An asparagine at the end of a helix lay at the heart of the modelled site on the target, a bacterial XRE family transcriptional regulator. Around it, hydrophobic side chains, histidines and acidic residues faced the binder, an antibody Fv.

Target sequence: MAKCHISNTIRVLRFNHHEMTQQQLADLVGVTRQTIVAIENGKYSPSLELAFKISRVFNLGVEDIFSYTEEQEK

Starting design: VH: QVQLVQSGAEVKKPGASVKVSCKGSGYNFTEFFIHWVRQAPGQRLEWIGEIFPLKNLIRYNQKFKGRVTLTVDISASTAYMELSSLRSEDTAVYYCARVGGGGGDIDIWGQGTLVTVSS VL: DVVMTQSPLSLPVTPGEPASISCRSSQSLLLGDILTLLNWYLQKPGQSPQLLIYGVSNRASGVPDRFSGSGSGTDFTLKISRVEAEDVGVYYCMQDLFRPYTFGQGTKVEIK

A model of the two together, with the target as the first chain:
Amino acid sequence: MAKCHISNTIRVLRFNHHEMTQQQLADLVGVTRQTIVAIENGKYSPSLELAFKISRVFNLGVEDIFSYTEEQEK
Amino acid sequence: QVQLVQSGAEVKKPGASVKVSCKGSGYNFTEFFIHWVRQAPGQRLEWIGEIFPLKNLIRYNQKFKGRVTLTVDISASTAYMELSSLRSEDTAVYYCARVGGGGGDIDIWGQGTLVTVSS
Amino acid sequence: DVVMTQSPLSLPVTPGEPASISCRSSQSLLLGDILTLLNWYLQKPGQSPQLLIYGVSNRASGVPDRFSGSGSGTDFTLKISRVEAEDVGVYYCMQDLFRPYTFGQGTKVEIK
Repeated sequence: MAKCHISNTIRVLRFNHHEMTQQQLADLVGVTRQTIVAIENGKYSPSLELAFKISRVFNLGVEDIFSYTEEQEK
Repeated sequence: QVQLVQSGAEVKKPGASVKVSCKGSGYNFTEFFIHWVRQAPGQRLEWIGEIFPLKNLIRYNQKFKGRVTLTVDISASTAYMELSSLRSEDTAVYYCARVGGGGGDIDIWGQGTLVTVSS
Repeated sequence: DVVMTQSPLSLPVTPGEPASISCRSSQSLLLGDILTLLNWYLQKPGQSPQLLIYGVSNRASGVPDRFSGSGSGTDFTLKISRVEAEDVGVYYCMQDLFRPYTFGQGTKVEIK
């Protein structure tokens, strides 16, 4: 069975955006800081709506920030 | 110890192209945006565009659309800006700059590259 | 494009006296009631620009505390409490909320 996950560059983008904190990003998109932490660490895939909200904070497209990859472990 | 070192001055004729290099050292090159900014004599600073090497993510000022190309060579820790179809009003000092280590602001600047366009 | 308007454009000063530079943006620079993306740069004669202030009021590393920034929304001010000879140059405000990022016209500070 293929292993699927969503990766992202949110941590690096926050740093490049006036060192925006996880709490500040959470406030901007209307979620908890814990949700942002889980997304950044690849523990939780955002809804499509949340992915768009995050992308608009950085004035980027969804696929500029998020990537979908399939990996198979042997 | 973070440095951005640019290529030397260029003299070009109208209609030609110029490619300016910007070598970064002393930091993790892929994790920071590189911005390009120019300043014509006696004029304000003008943002040309930005490139994020990690994702090869590029944004251009629409004023330069179709004439500017930003690229990176990650193995050489070097960013490039190419401006084509040069006009006399493109005479300027061209800067590369990195987001500063202490914030999300442009803080580390190259020394600038004078590009002179004359017939 | 967001228009950044500075005043004055030329500011002759006597050393030891205060200076104040105004910057106005054509749109609010406030992101989500949380961040204001307004920065100040100094370009000393013959040099590359250098960051002075980011996010309205935060001094960049190594910037003396005689420099302070304030403002909100669309109106911003850079103050130099006691101008020194090394403070001469052109001061630019800059916004990095909306692409293309844009700079003010510059304010040339020079010794009278």

Structures and outcomes alike came from computational prediction, and none was measured. Residues were numbered sequentially along each chain, not by an antibody scheme. Each round edited the baseline, the best design up to that point.

## Round 1: VH L57I and VL G32V

After VH L57I and VL G32V, predicted binding moved sharply downward, and both edits were dropped. VH L57, in CDR-H2, had rested against target L60 and D64, while VL G32, in CDR-L1, had grazed target L28. The variant could not be placed reliably. Either β-branched side chain may have distorted its loop.

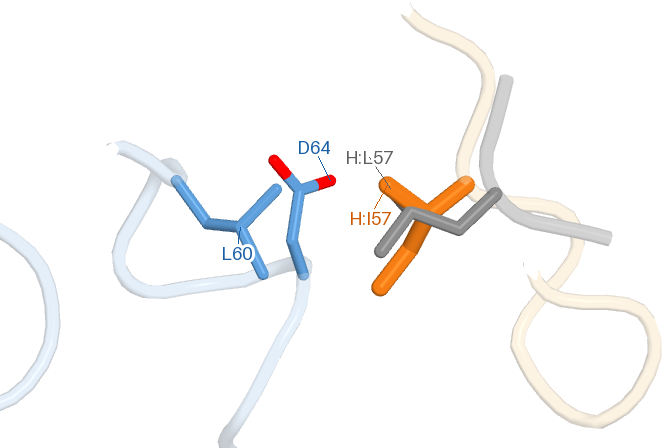
VH L57I is shown with the old side chain in gray, the new one in orange, and target L60 and D64 in blue. Throughout, dashed lines are the polar contacts of just the one model drawn; the text counts only contacts that most of the models share.

## Round 2: VH F32T/G101R

Under VH F32T/G101R, computed affinity hardly moved, so the baseline stood. In CDR-H1, threonine gave up the phenylalanine's packing against target F15 and only brushed target N16. The CDR-H3 arginine, like the glycine before it, made marginal contact with target F15. The lost packing was apparently either dispensable or compensated.

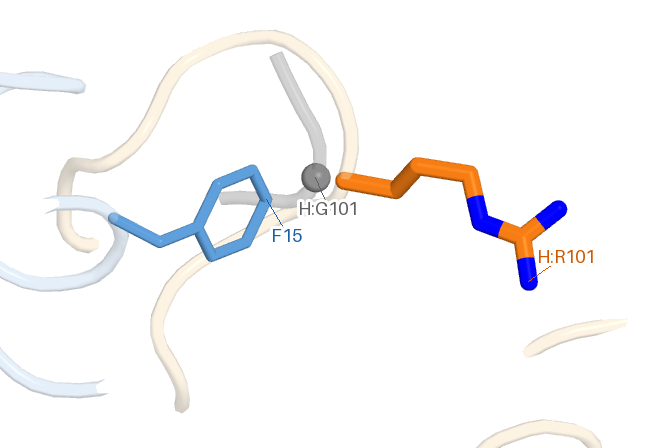
VH G101R is shown beside target F15.

## Round 3: VH G102A

On this prediction, VH G102A left binding essentially no different, and it was not kept. Glycine and alanine both skimmed target E19, suggesting that this part of CDR-H3 had room for a methyl group but nowhere to bury it.

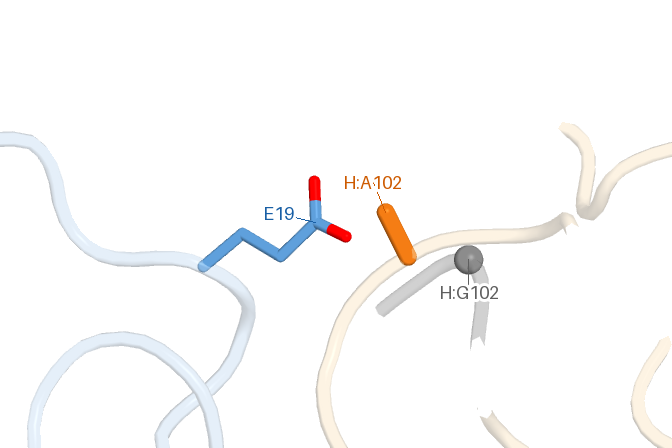
VH G102A is shown beside target E19.

## Round 4: VH G100D/D105G

VH G100D/D105G appeared neutral in the model and was set aside. Within CDR-H3, removing VH D105 cost a hydrogen bond to target H18. The new VH D100 kept the glycine's faint contact with target F15 and approached target E19, bringing like charges near each other.

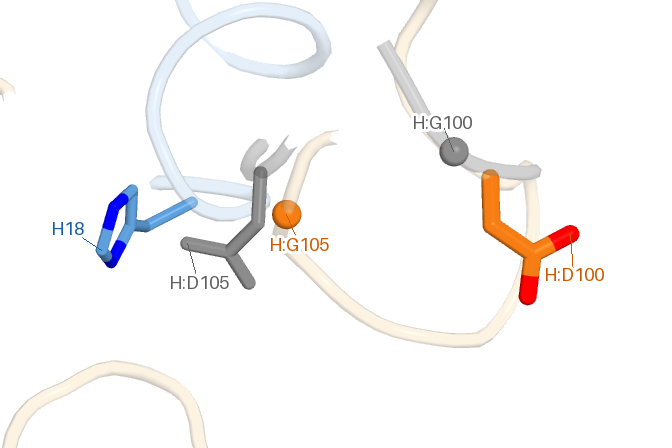
VH G100D/D105G is shown with target H18.

## Round 5: VH K55L/G104A

The binder was changed by VH K55L/G104A, and predicted impairment followed, leaving the baseline in place. VH K55 in CDR-H2 had lain against target T9 and donated a hydrogen bond to target S67, which a leucine side chain cannot do. VH G104 had run lightly along target F15 to E19, where space may have been limited. No dependable complex emerged to distinguish these explanations.

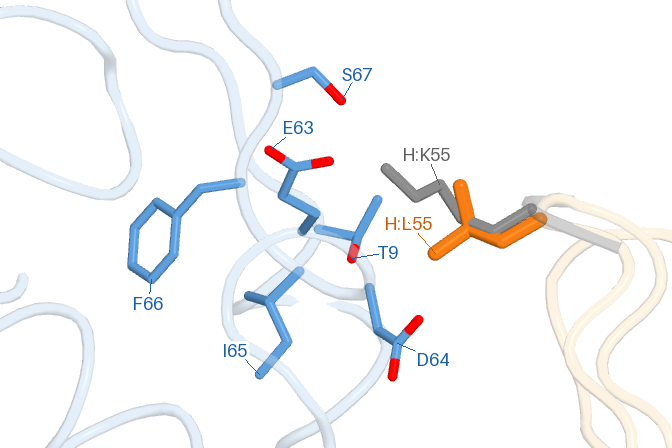
VH K55L is shown with target T9 and E63 through S67.

## Round 6: VH L57K/G104P

VH L57K/G104P was classed as strongly affinity-reducing in the prediction and was discarded. Its binding geometry was uncertain. Lysine put a charge where leucine had covered target L60 and D64, while proline constrained CDR-H3 where it had passed target F15 to E19. Either could have been responsible.

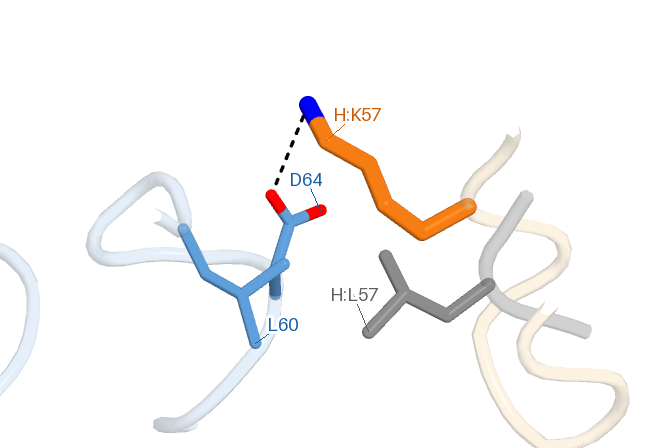
VH L57K is shown with target L60 and D64.

## Round 7: VH R59Y and VL D96Q

After VH R59Y and VL D96Q, modelled binding moved neither up nor down, and neither edit was retained. In CDR-H2, tyrosine replaced the salt bridge to target D64 with a hydrogen bond and leaned on target L60. In CDR-L3, glutamine lost the aspartate's hydrogen bond and packing with target H18. VH F33 also ceased to pack against target L13. The tyrosine's contacts may have balanced these losses.

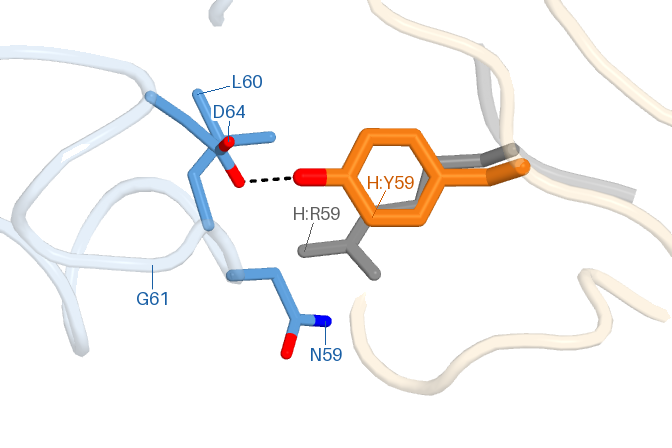
VH R59Y is shown with target N59, L60, G61 and D64.

## Round 8: VL I34R/N39S

Under VL I34R/N39S, predicted affinity fell steeply, and the pair was rejected. In CDR-L1, VL I34 had lain across target Q24, D27 and L28, whereas VL N39 had scarcely reached target H18. A long, charged arginine plausibly suited that helical face poorly despite the nearby acid, although the variant gave no trustworthy structure.

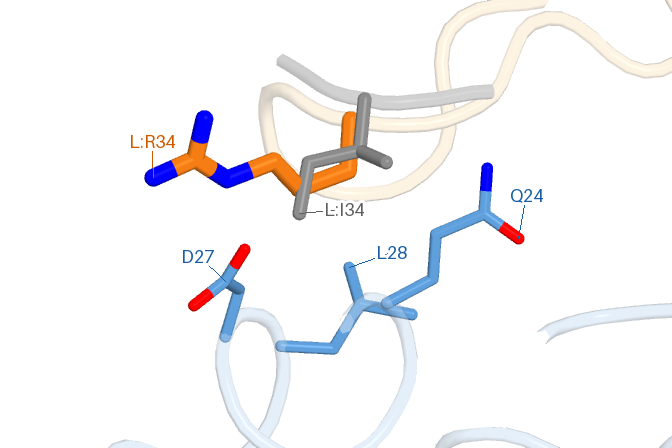
VL I34R is shown with target Q24, D27 and L28.

## Round 9: VH D105G

VH D105G alone was predicted to make binding stronger, and it entered the baseline. The hydrogen bond to target H18 disappeared, while VH K55 gained packing against target D64. These contacts did not fully explain the gain, and glycine may have relaxed CDR-H3 or avoided the cost of desolvating a carboxylate. By inference, VH G100D had cancelled this benefit in round 4.

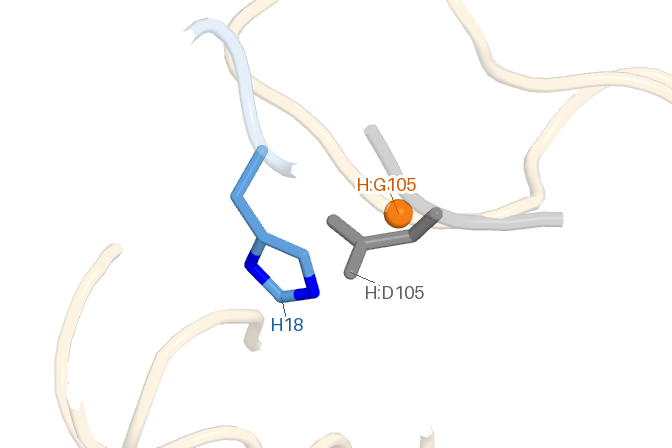
VH D105G is shown beside target H18.

## Round 10: VH G104H and VL R99L

VH G104H with VL R99L appeared to compromise modelled binding and was not adopted. Histidine kept only the second of the glycine's light contacts with target H18 and E19. In CDR-L3, arginine had loosely met target H17, F58 and N59, but leucine reached only the last. The cost may have been indirect, since VH R59 lost its salt bridge to target D64 and VH V99 its packing against target N16, the central asparagine.

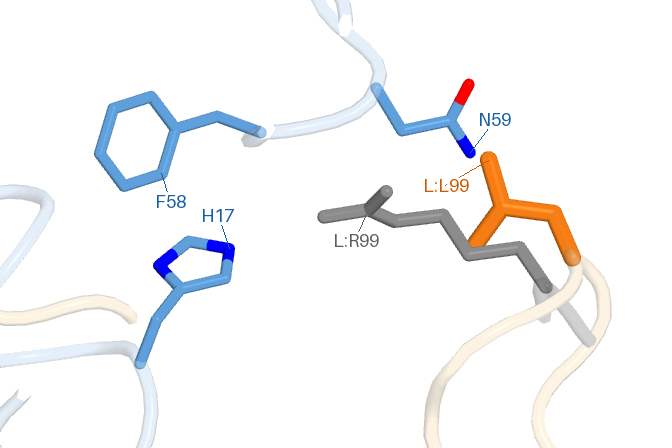
VL R99L is shown with target H17, F58 and N59.

## Round 11: VH F33I/G104A

The edits VH F33I/G104A brought severe predicted impairment, and the baseline held. VH F33 in CDR-H1 had covered target L13 and N16, its backbone hydrogen-bonding to the latter. Isoleucine probably could not replace that broad ring, although alanine may also have disturbed CDR-H3 near target H18 and E19. The modelled complex was too uncertain to settle the matter.

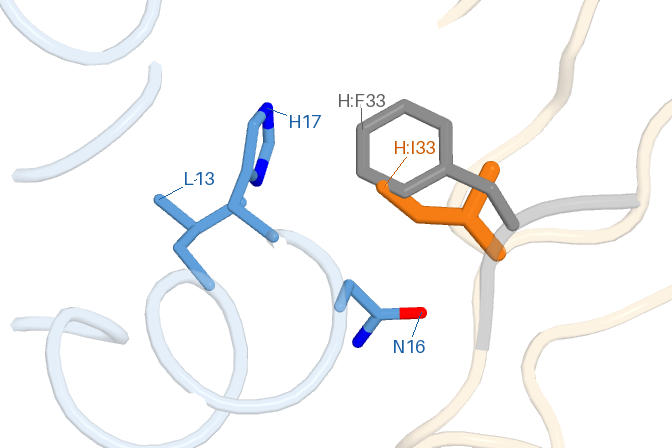
VH F33I is shown with target L13, N16 and H17.

## Round 12: VH F32Y/K55Y

VH F32Y/K55Y was computed to be strongly affinity-reducing and was dropped. VH F32 had rested on target F15, and VH K55 had lain against target D64 while hydrogen-bonding to target S67 and the backbone of target E63. No convincing arrangement was found for the variant. Loss of the flexible amine would agree with round 5, but the hydroxyl added at VH 32 could also have contributed.

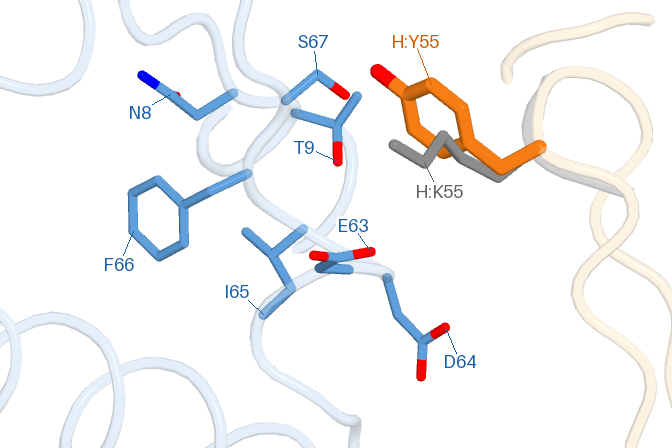
VH K55Y is shown with target N8, T9 and E63 through S67, the variant laid onto the earlier design's pose.

## Round 13: VH F52L and VL F98Q

After VH F52L and VL F98Q, predicted binding moved sharply upward, and both were carried forward. Leucine preserved the CDR-H2 contact with target V12, while the CDR-L3 glutamine just reached target N59, where phenylalanine had made no lasting contact. Elsewhere, VH E31 gained a salt bridge to target R11, VH K55 a hydrogen bond to the backbone of target D64, and VH R59 packing against target L60. Shedding bulk may have let the loops seat more closely, though neither edit was tested alone.

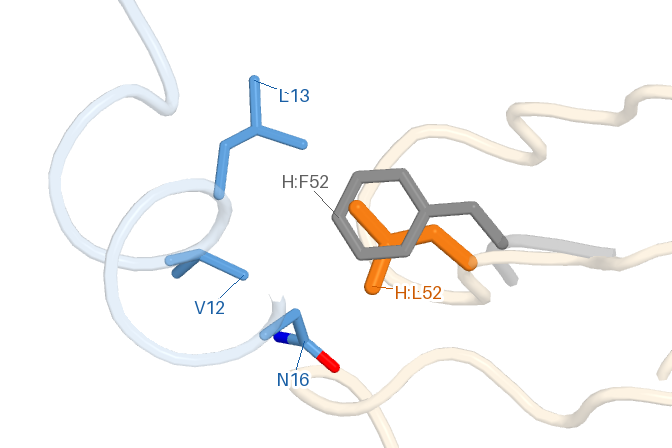
VH F52L is shown with target V12, L13 and N16.

## Round 14: VH G102L and VL R99K

Under VH G102L and VL R99K, computed affinity moved downward, and the pair was discarded. Leucine remained peripheral, near target E19. VL R99 had hydrogen-bonded to the backbone of target F58 and N59, whereas lysine merely grazed the former, perhaps for want of arginine's spread of donors. Also lost were the packing of VH R59 against target L60 and a main-chain hydrogen bond between VH G103 and target E19.

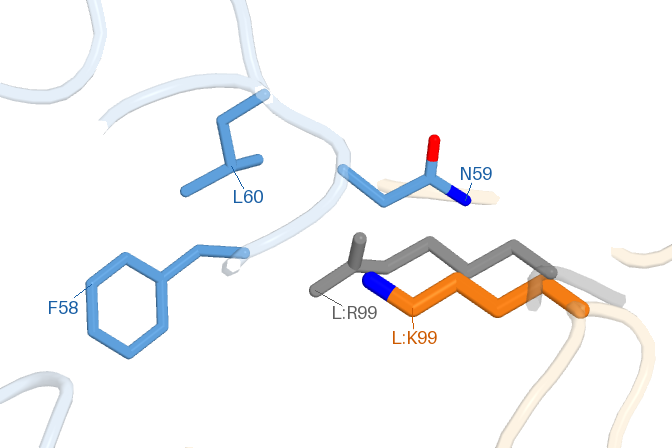
VL R99K is shown with target F58, N59 and L60.

## Round 15: VH G102R

VH G102R was predicted to leave binding much the same and was not kept. Arginine only skirted target E19, forming no salt bridge. VH G103 exchanged its main-chain pairing with that glutamate for another hydrogen bond to it, and VH F32 lost its packing against target F15. This tolerance of bulk made VL R99K the likelier liability in round 14.

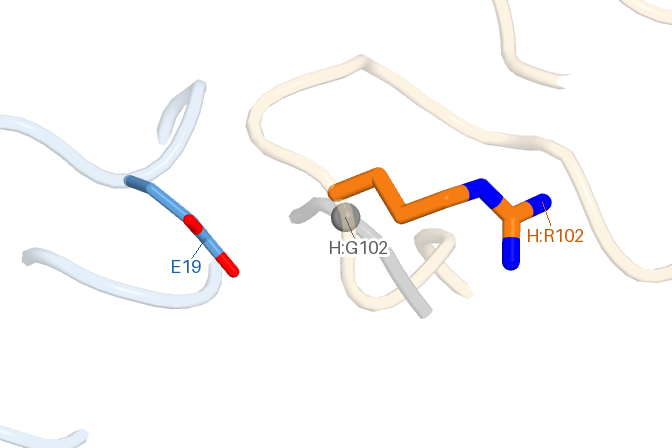
VH G102R is shown beside target E19.

## Round 16: VH F33N and VL D96F

VH F33N with VL D96F appeared to compromise predicted binding severely, so the baseline remained. Asparagine retained the contacts with target N16 but lost target L13. The VL phenylalanine traded a hydrogen bond and packing with target H18 for glancing contacts along target N16 to H18. Losing VL D96 had been tolerated in round 7, so the missing VH ring or the added VL bulk seemed likelier causes.

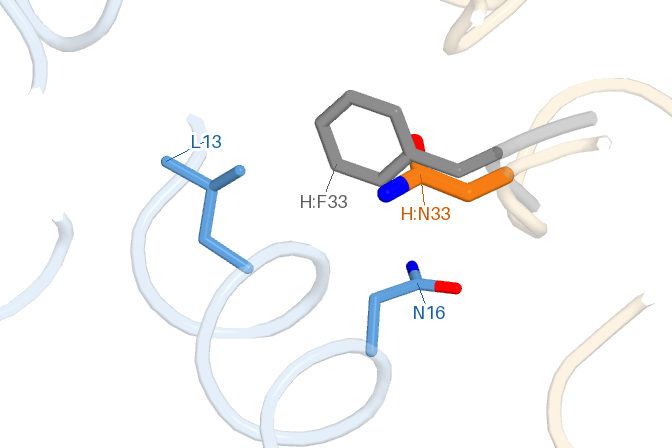
VH F33N is shown with target L13 and N16.

## Round 17: VH G101Y/G103S

The binder was changed by VH G101Y/G103S, and predicted enhancement followed, making this the baseline. Tyrosine settled against target F15, which glycine had hardly reached. Serine lost the main-chain bond to target E19, but the backbone of VH G102 now bonded to that residue, and VH G104 paired with the backbone of target H18. Aromatic packing, a rearranged CDR-H3 or both could have supplied the gain.

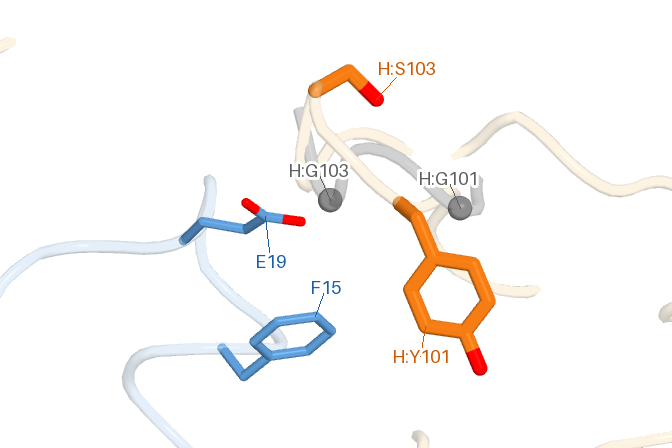
VH G101Y/G103S is shown with target F15 and E19, the old binder laid onto the new pose.

## Round 18: VH L57R and VL L31E

VH L57R with VL L31E was classed as strongly affinity-reducing by the model and was rejected. Both edits put charges in place of leucines, one lying against target L60 and D64, the other against target L28. Lost hydrophobic packing was a plausible cause, but no reliable structure was available to confirm it.

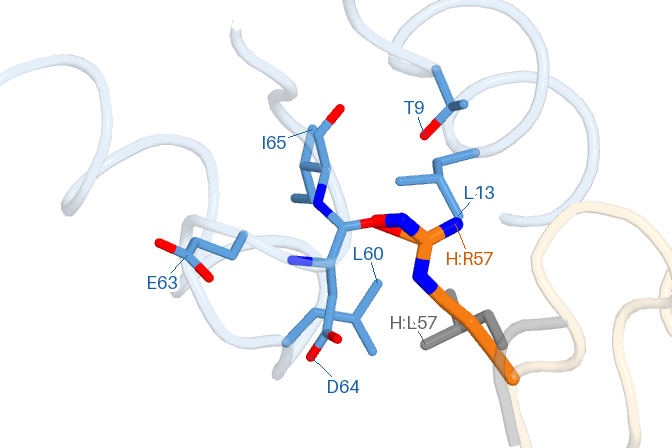
VH L57R is shown with target T9, L13, L60 and E63 through I65.

## What the predictions favored

The best design came from round 17 and carried VH F52L/G101Y/G103S/D105G and VL F98Q. Its modelled interface was confident, and its predicted binding was far stronger than that of the start.

Final design: VH: QVQLVQSGAEVKKPGASVKVSCKGSGYNFTEFFIHWVRQAPGQRLEWIGEILPLKNLIRYNQKFKGRVTLTVDISASTAYMELSSLRSEDTAVYYCARVGYGSGGIDIWGQGTLVTVSS VL: DVVMTQSPLSLPVTPGEPASISCRSSQSLLLGDILTLLNWYLQKPGQSPQLLIYGVSNRASGVPDRFSGSGSGTDFTLKISRVEAEDVGVYYCMQDLQRPYTFGQGTKVEIK

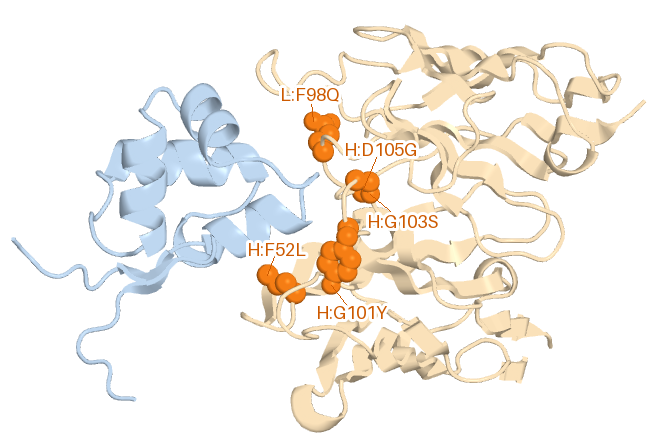
The whole final complex is shown with the target in pale blue, the binder in pale orange, and side chains that differ from the start as orange spheres.

Along the target helix bearing N16, the predictions favored phenylalanine at VH 33 over target L13 and N16, leucine at VH 52 against target V12, and tyrosine at VH 101 against target F15. The latter two arrived with partner edits, so their individual shares remained unknown. On the flanks, the best design kept aliphatic side chains, with VH L57 on target L60 and VL L31 and I34 on target L28.

Polar contacts surrounded this packing. VH E31 paired with target R11, VH K55 and R59 converged on target D64, VL D96 engaged target H18, and VL R99 bonded to the backbone of target F58 and N59. In CDR-H3, glycine was preferred to aspartate at VH 105 despite the hydrogen bond sacrificed, while VH 102 accepted alanine or arginine without benefit.

On the evidence of paired edits, the predictions argued against charging the aliphatic positions, removing the ring of VH F33, or replacing VH K55, VH L57, VH G104 or VL R99, even with similar residues. Overall, they favored well-fitted nonpolar side chains on the target's hydrophobic patches, long basic donors near its D64, and a CDR-H3 able to meet its H18 and E19 with backbone atoms.